# Mutating a minibinder against a DUF2203 family protein

An arginine on a strand of the target, a DUF2203 family protein from Actinomycetota, offers a binder both a positive charge and an accessible backbone. Beside it lie a partly hydrophobic helical surface and several loops. The binder was an 86-residue helical miniprotein. All structures and binding effects described here were computed, and none was measured.

Target sequence: MRYWTLDEATAALPHVREAVGRIRELVEAMQSSAEPNHAQPSGNGQVPGTRSERSAELETLVGELTDQGIVVRDPARGLIDFPAQSPSGREYLLCWLDGEDAIDWWHWPDAGFAGRTPLTSPPE

Starting binder: SLEEELEKLAERIGNELVKEFEKLQEGPGFNVDKAAEKLKEKIEKIIKALSDEGKEKFADFVFFMMVNAKDPDIASFVFFIWLLAQ

Structure prediction before any mutation:
Amino acid sequence: MRYWTLDEATAALPHVREAVGRIRELVEAMQSSAEPNHAQPSGNGQVPGTRSERSAELETLVGELTDQGIVVRDPARGLIDFPAQSPSGREYLLCWLDGEDAIDWWHWPDAGFAGRTPLTSPPE
Amino acid sequence: SLEEELEKLAERIGNELVKEFEKLQEGPGFNVDKAAEKLKEKIEKIIKALSDEGKEKFADFVFFMMVNAKDPDIASFVFFIWLLAQ
Repeated sequence: MRYWTLDEATAALPHVREAVGRIRELVEAMQSSAEPNHAQPSGNGQVPGTRSERSAELETLVGELTDQGIVVRDPARGLIDFPAQSPSGREYLLCWLDGEDAIDWWHWPDAGFAGRTPLTSPPE
Repeated sequence: SLEEELEKLAERIGNELVKEFEKLQEGPGFNVDKAAEKLKEKIEKIIKALSDEGKEKFADFVFFMMVNAKDPDIASFVFFIWLLAQ
């Protein structure tokens, strides 16, 4: 597993913003075409096969981030974690949500988004 | 209904998880990493035992839950399940 520094994650953020933008567009398109109780065949405004193509593209875009060591937590909201290591050697996550100007938060792996802490109180 | 189908599948997954936890706790030395891997394997097996049509409907329902969950930590877990269904 690759660990990120704050500087490395910050430098990657423009790339991550672009990838997350594509991911969120795909999720939005999939949401509008994927109803839980779909009863009609194609030909009345539905686009059969588009679901499969968009699911595969979503997996591909998520996989590209995962291959770089970037974790996609919530693709619909653009919630991203960067695995990092504290000065004591403990694993933590630098946490970014699309719409935030910078990477300002972290949490332990078991704390999740709900347990986000400002980097002004850094992990030890 | 779709909600009923999700509840039945969630109950089946939950029952298998409890069974695996009970088995692991009976042995000497509980290993969290081994237990987590067993749980992941059980979930994957349950999903893969669905028919192609069933897996597709399950994936659609899980996707719906993912985008509508208000708690990002719940959405993140549901997204993990969606990935396993692919």

The binder initially met the target mainly through its third and fourth helices. Each step mutated the best design so far and was compared with it.

## Step 1: A59E+P72V+S76W

Binder A59, in helix 3, had no stable contact. In helix 4, P72 rested on target F113, and S76 lay against target R73, hydrogen-bonding to its backbone. The variant was far inferior by the score, with no reliable binding mode. Tryptophan may have been too bulky so near the strand, although the other mutations could also have been responsible.

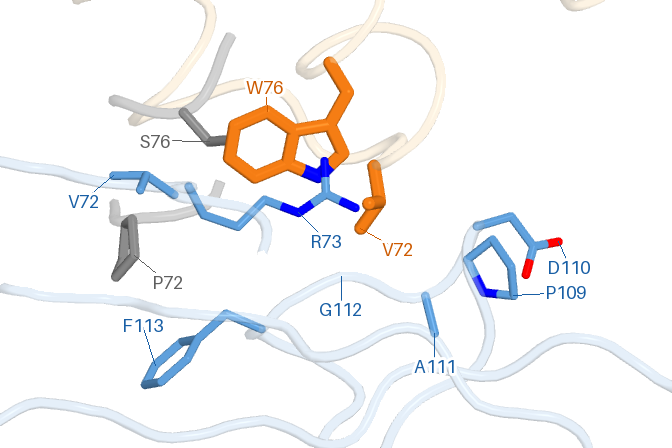
Binder S76W and P72V near target R73 and F113, overlaid on the earlier pose, with old side chains gray, new ones orange and target residues blue. Each close-up shows one of several predicted models, with close polar atoms joined by dashes; a bond that most other predictions lack is treated as absent in the text.

## Step 2: M66I+S76Q

Binder M66, in helix 3, touched target P75, while S76 held the backbone of target R73. Predicted affinity was much lower, and the complex could not be modelled with confidence. Glutamine may have overfilled the serine's space, or branched isoleucine may have lacked methionine's reach.

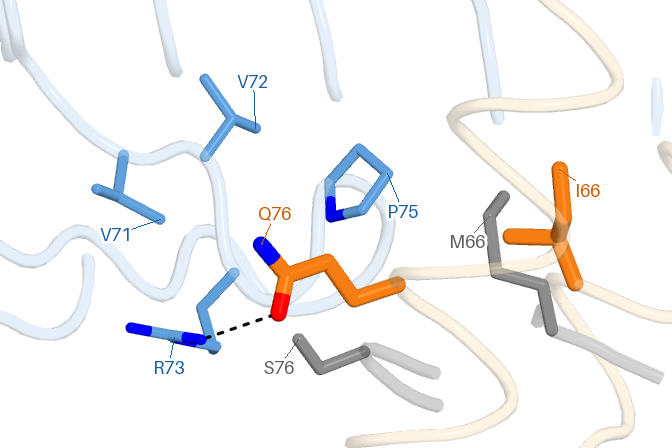
Binder S76Q and M66I beside target V71, V72, R73 and P75.

## Step 3: D73L+W82V

In helix 4, binder D73 touched target G112 and F113 and hydrogen-bonded to the backbone of F113 and A114. Binder W82 covered target S55, L58 and E59. This pair was far inferior by the score and had no dependable placement. Leucine cannot make side-chain hydrogen bonds, and valine offers much less surface than tryptophan, so either loss could have mattered.

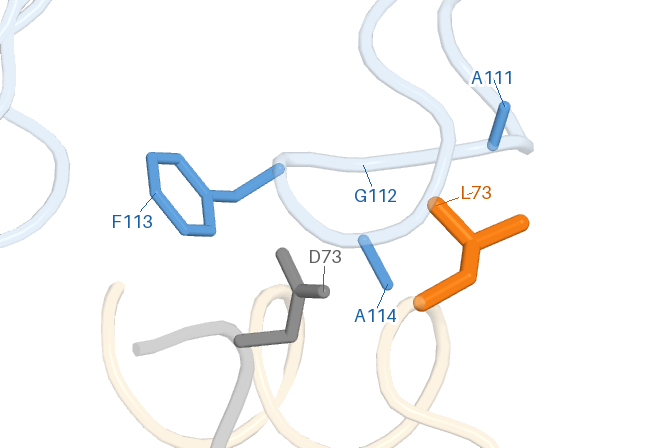
Binder D73L, overlaid on the earlier pose, beside target A111 to A114.

## Step 4: F63W+S76E+Q86I

Binder F63, in helix 3, sat against target V27, M30 and Q31. Binder S76 adjoined target R73, and the terminal Q86 touched target E59. Predicted affinity fell sharply, leaving the binding mode unresolved. Crowding at 63 or 76 was plausible, and a negative charge near the arginine did not rescue the combination.

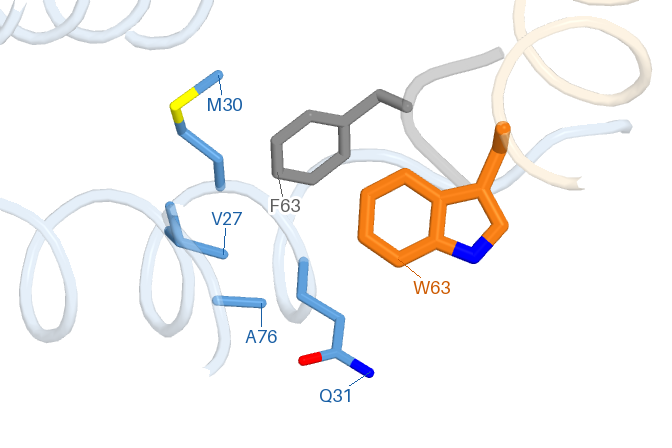
Binder F63W, overlaid on the earlier pose, with target V27, M30, Q31 and A76.

## Step 5: N31T+L83R

Neither binder N31, in a loop, nor L83, in helix 4, had a lasting target contact. The variant was far superior by the score and became the best design so far.

Binder T31 now touched target P109 and D110, while R83 formed a salt bridge with target E59 and lay against V62. Arginine probably suited this spot because it combines a nonpolar stem with a charged tip, though the two mutations were not tested separately. Elsewhere, binder D33 paired with target R73 and binder A75 met target D74, while binder D73 lost its contacts with target G112 and F113.

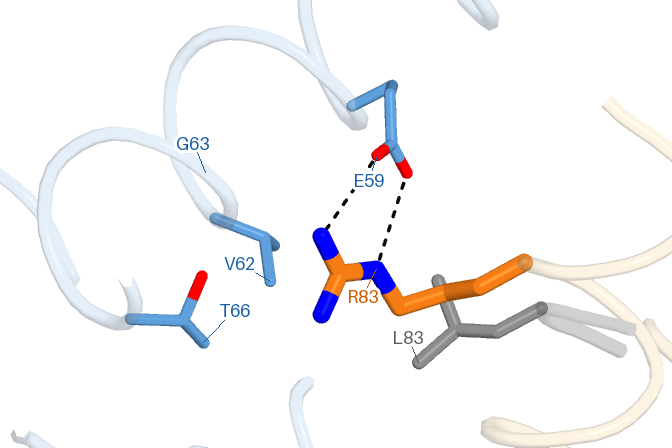
Binder L83R facing target E59, V62, G63 and T66.

## Step 6: V67L+A75G+F79M

Binder V67, in helix 3, touched target Q31 and made a backbone hydrogen bond to R77. In helix 4, A75 met target D74, and F79 covered target V62, V72 and P75. Predicted affinity was far lower, with no trustworthy arrangement of the chains. Glycine may have loosened the helix, or the other replacements may have fitted poorly.

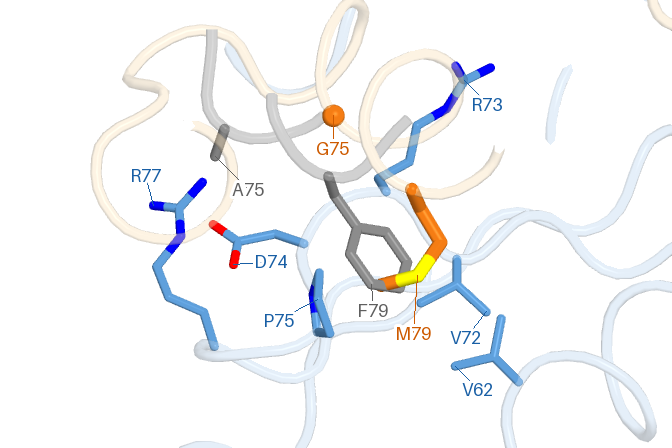
Binder F79M and A75G near target V62, V72, D74 and P75.

## Step 7: D60K+F79R

Binder D60, in helix 3, formed a salt bridge with target R51, and F79 occupied the patch at target V62, V72 and P75. By the score the variant was greatly inferior, and its placement was uncertain. Both mutations had a likely cost: lysine would face another positive charge, and arginine would bring a charge onto a nonpolar surface.

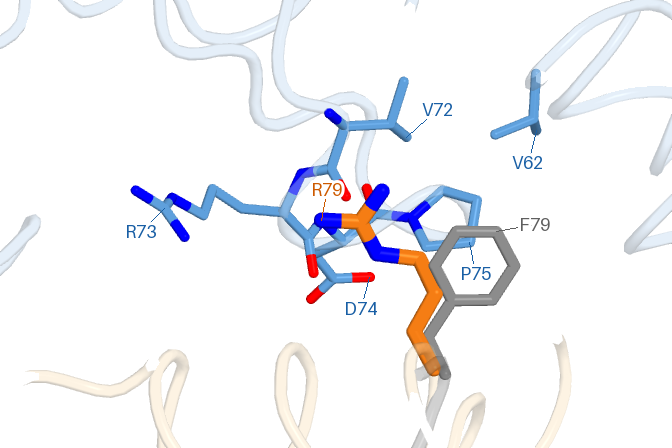
Binder F79R, overlaid on the earlier pose, near target V62, V72 and P75.

## Step 8: V67L+R83Y+Q86E

Binder V67 contacted target Q31 and R77, R83 paired with target E59, and Q86 only grazed target S55 and E59. Predicted affinity dropped steeply.

Binder L67 kept Q31 but lost the hydrogen bond to R77. Binder Y83 touched E59 and V62 without a salt bridge, E86 brought a like charge close to E59, and A75 left target D74. Exchanging attraction for repulsion around E59 probably contributed.

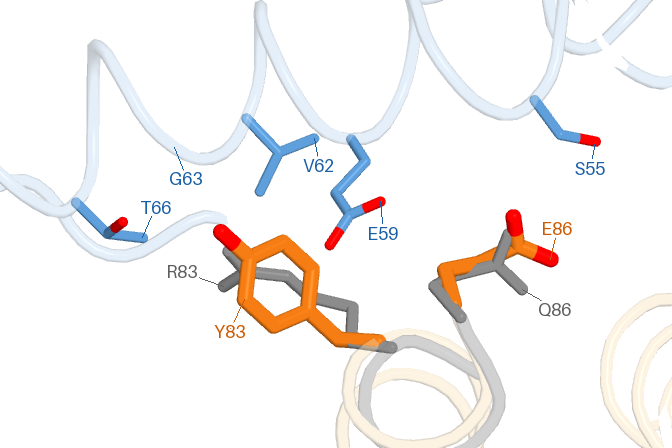
Binder R83Y and Q86E around target S55, E59, V62 and T66.

## Step 9: F63I+F79L

Binder F63 lay on target V27, M30 and Q31, and F79 on target V62, V72 and P75. The pair was superior by the score and was carried forward.

Binder I63 kept M30 and Q31, and binder L79 kept V72 and P75. Elsewhere, binder P72 reached target L79, W82 gained contact with target E59, and R83 hydrogen-bonded to target T66. Binder S76 lost its side-chain hydrogen bond to target R73, though the two backbones remained bonded. The smaller hydrophobic residues may together have let the helices settle better, even though each touched less of the target.

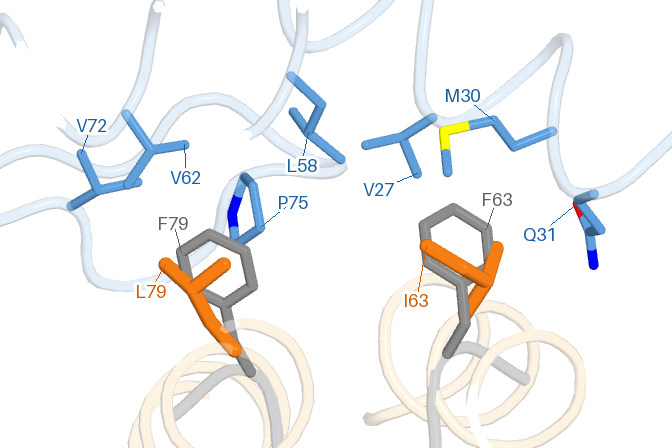
Binder F63I and F79L against target M30, Q31, V72 and P75.

## Step 10: F64I+N68K

In helix 3, binder F64 brushed target Q31, and N68 brushed Q31 and R77. Predicted affinity was essentially unchanged, so neither mutation was kept. Binder I64 reached target A34 and E35, while K68 made only slight contact with R77. The added packing either counted for little or was offset by a lysine near that arginine.

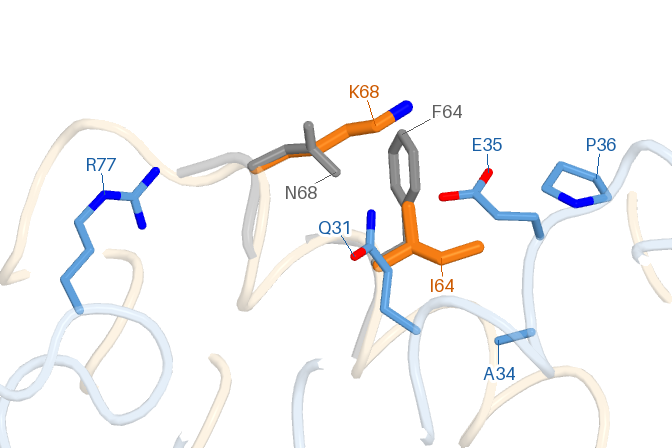
Binder F64I and N68K near target Q31, A34, E35 and R77.

## Step 11: S76N+R83S

Binder S76 sat against target R73, backbone bonded to backbone, and R83 engaged target E59, V62 and T66. The result was far inferior by the score, with no well-defined complex. Serine would be too short to replace the arginine's contacts, and asparagine, like every replacement tried at 76, added bulk beside the strand.

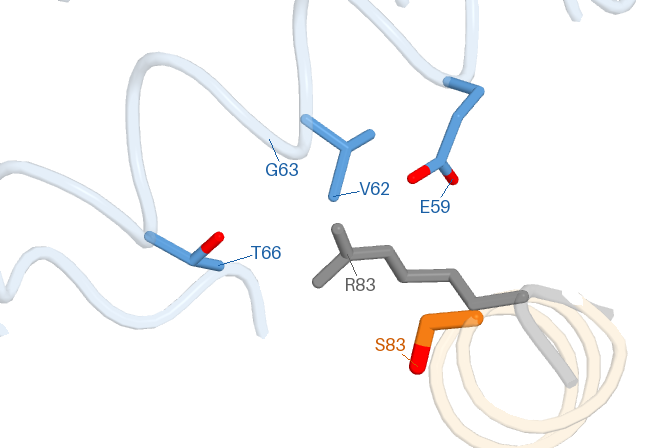
Binder R83S, overlaid on the earlier pose, opposite target E59, V62 and T66.

## Step 12: N68F+A75L

Binder N68 skimmed target Q31 and R77, while A75 rested on target D74. Predicted affinity was much lower, and no convincing binding mode emerged. Both mutations put larger hydrophobic groups beside polar target residues, perhaps where there was little room.

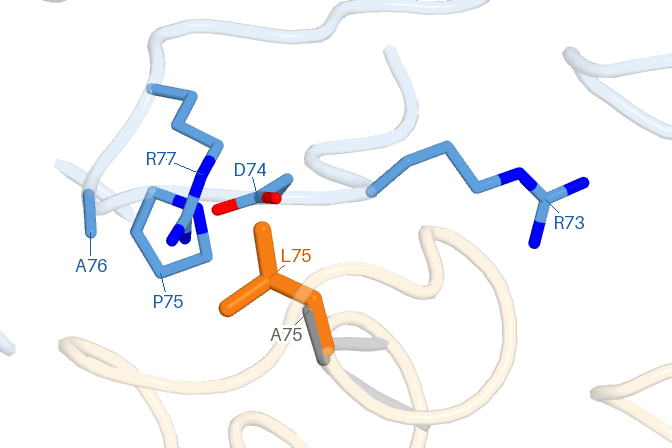
Binder A75L, overlaid on the earlier pose, beside target R73 to R77.

## Step 13: P72L+W82N

Binder P72 touched target L79 and F113, and W82 spanned target M30, S55, L58 and E59. The variant proved far inferior by the score and could not be placed reliably. Asparagine probably could not cover the tryptophan's broad patch, and losing proline may have altered the start of helix 4.

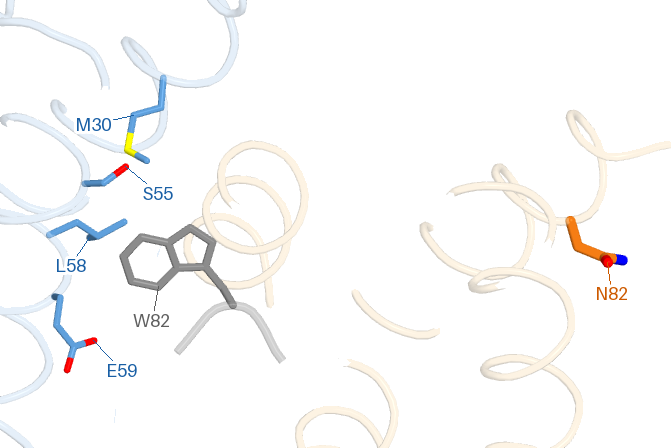
Binder W82N, overlaid on the earlier pose, with target M30, S55, L58 and E59.

## Step 14: A69D+Q86E

Binder A69, in the loop between helices 3 and 4, made a backbone hydrogen bond to target R77. Binder Q86 lightly touched target S55 and E59. Predicted affinity declined greatly, and the binder's position became uncertain. Glutamate may again have repelled E59, or aspartate may have disturbed the loop.

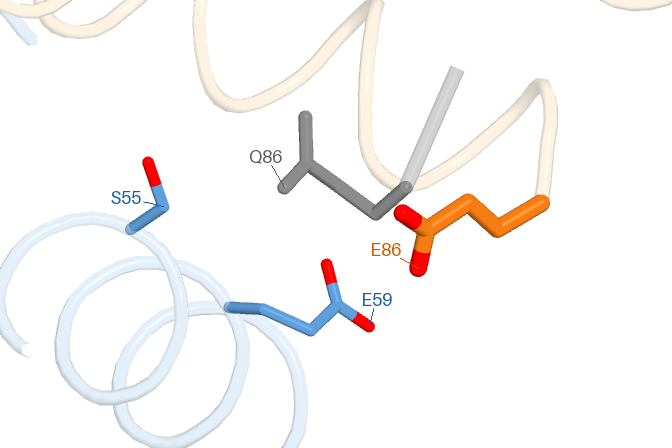
Binder Q86E, overlaid on the earlier pose, near target S55 and E59.

## Step 15: G27E+G54E+F64I

Binder G27, in a loop, and G54, in helix 3, had no persistent target contacts, while F64 grazed target Q31. Predicted affinity was higher, and this became the best design so far.

Binder I64 rested on target A34, and neither glutamate made a stable contact. Since F64I had brought no net gain alongside N68K, the contacts did not fully explain the result. Replacing a helical glycine may have steadied the binder's fold.

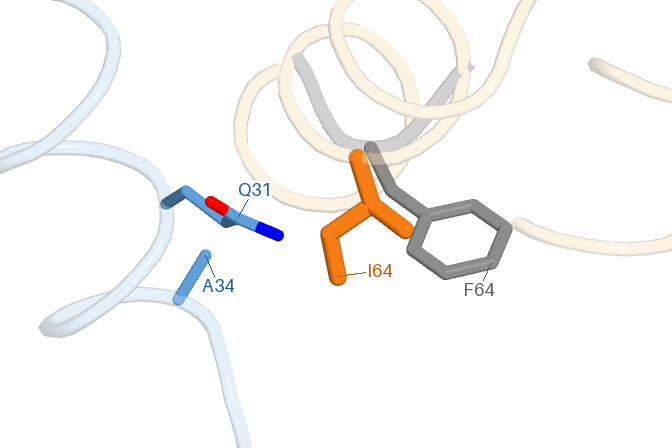
Binder F64I beside target Q31 and A34.

## Step 16: D33N+E56Q

Binder D33, in helix 2, formed a salt bridge with target R73, and E56, in helix 3, lay against target R51. The variant was about level by the score and was not adopted.

Binder N33 lost the bridge, and T31 left target P109 and D110. Binder Q56 stayed on R51 and added a backbone hydrogen bond, while S76 regained its side-chain bond to R73. Either the gains balanced the losses or these contacts mattered little.

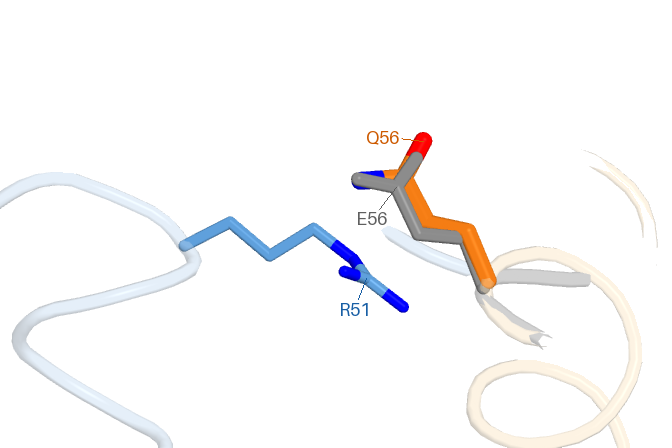
Binder E56Q next to target R51.

## Step 17: I63V+W82V

Binder I63 touched target M30 and Q31, and W82 covered target M30, S55, L58 and E59. This combination was far inferior by the score. Binder V63 now met M30 and S55, V82 scarcely reached E59, and P72 lost target F113. Shrinking both side chains probably left the helical surface poorly filled.

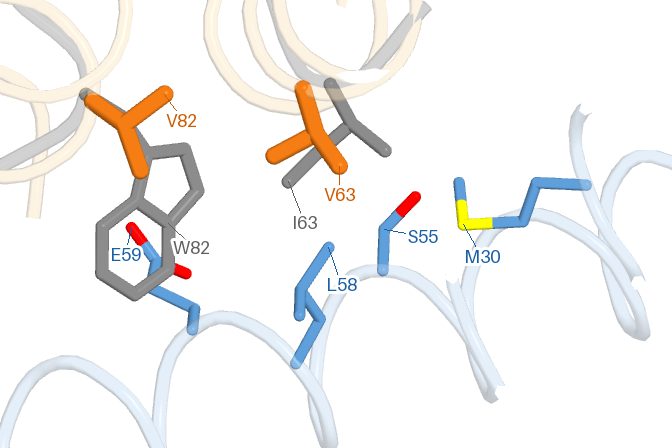
Binder I63V and W82V near target M30, S55, L58 and E59, with the old binder overlaid on the new pose.

## Step 18: E7V+W82L

Binder E7, in helix 1, had only a glancing contact with target P36, whereas W82 lay across target M30, S55, L58 and E59. Predicted affinity was far lower.

Binder V7 had no lasting contact, L82 kept only E59, and the binder shifted. Its I63, M66 and V67 met target S55, L58 and M30, respectively, but D60 lost target A34 and the R51 salt bridge, and T31 lost target P109. Helix 3 seemed to move toward the space the tryptophan had left. With E7 so peripheral, W82L was the likelier cause.

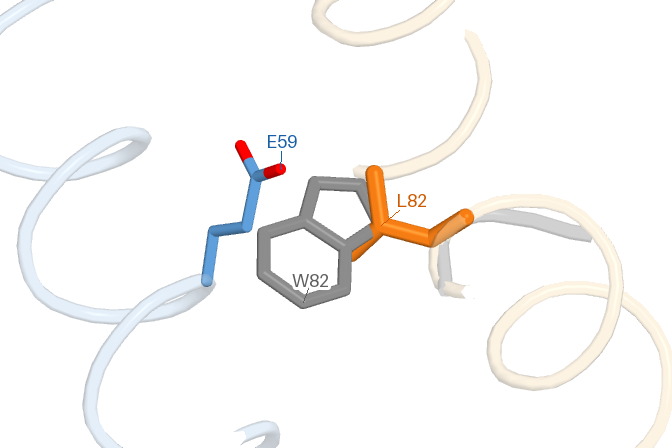
Binder W82L beside target E59, with the old binder overlaid on the new pose.

## Step 19: F30H+A75E+R83L

Binder F30, in a loop, brushed target D110. Binder A75 touched target D74, and R83 engaged target E59, V62 and T66. The variant was greatly inferior by the score, without a credible binding mode. Glutamate would put a like charge beside D74, and leucine would give up the arginine's polar bonds, so either could have contributed.

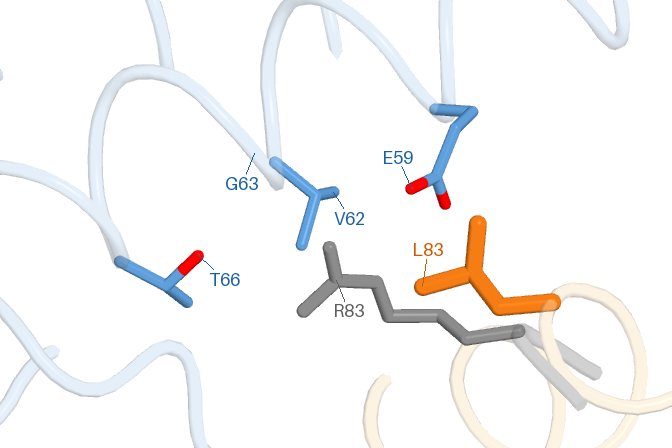
Binder R83L, overlaid on the earlier pose, facing target E59, V62 and T66.

## The resulting design

The best design overall came from step 15 and carried G27E+N31T+G54E+F63I+F64I+F79L+L83R. It was far superior to the start by the score, and its interface was predicted with confidence.

Final binder: SLEEELEKLAERIGNELVKEFEKLQEEPGFTVDKAAEKLKEKIEKIIKALSDEEKEKFADFVIIMMVNAKDPDIASFVLFIWRLAQ

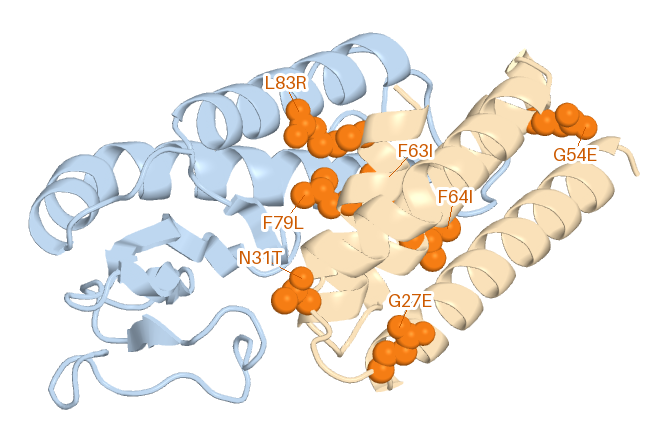
The final complex, with the target pale blue, the binder pale orange and side chains that differ from the start as orange spheres.

## What the predictions favored

Mutations always came in groups, so these preferences are inferences. On the target's helical surface, the predictions favored tryptophan at binder 82, covering M30, S55, L58 and E59. They also favored arginine at binder 83, reaching target E59, V62 and T66. Every later replacement of either belonged to a much poorer design.

Medium-sized branched hydrophobic residues suited the middle of the interface: binder I63 on target M30 and Q31, and binder L79 on target V72 and P75. Binder M66, V67 and, less certainly, I64 extended that packing, and P72 met target L79 and F113.

Along target R73 to R77, the predictions favored small residues, namely binder A69, A75 and S76, with backbone hydrogen bonds to R73 and R77. An acid at binder 60 complemented target R51, whereas the charges at binder 33 and 56 could be removed together with little change.

The changes to avoid were added bulk at binder 75 or 76, glycine at 75, a smaller side chain at 82, a charge at 79, a positive residue facing target R51, and acidic residues beside target E59 or D74.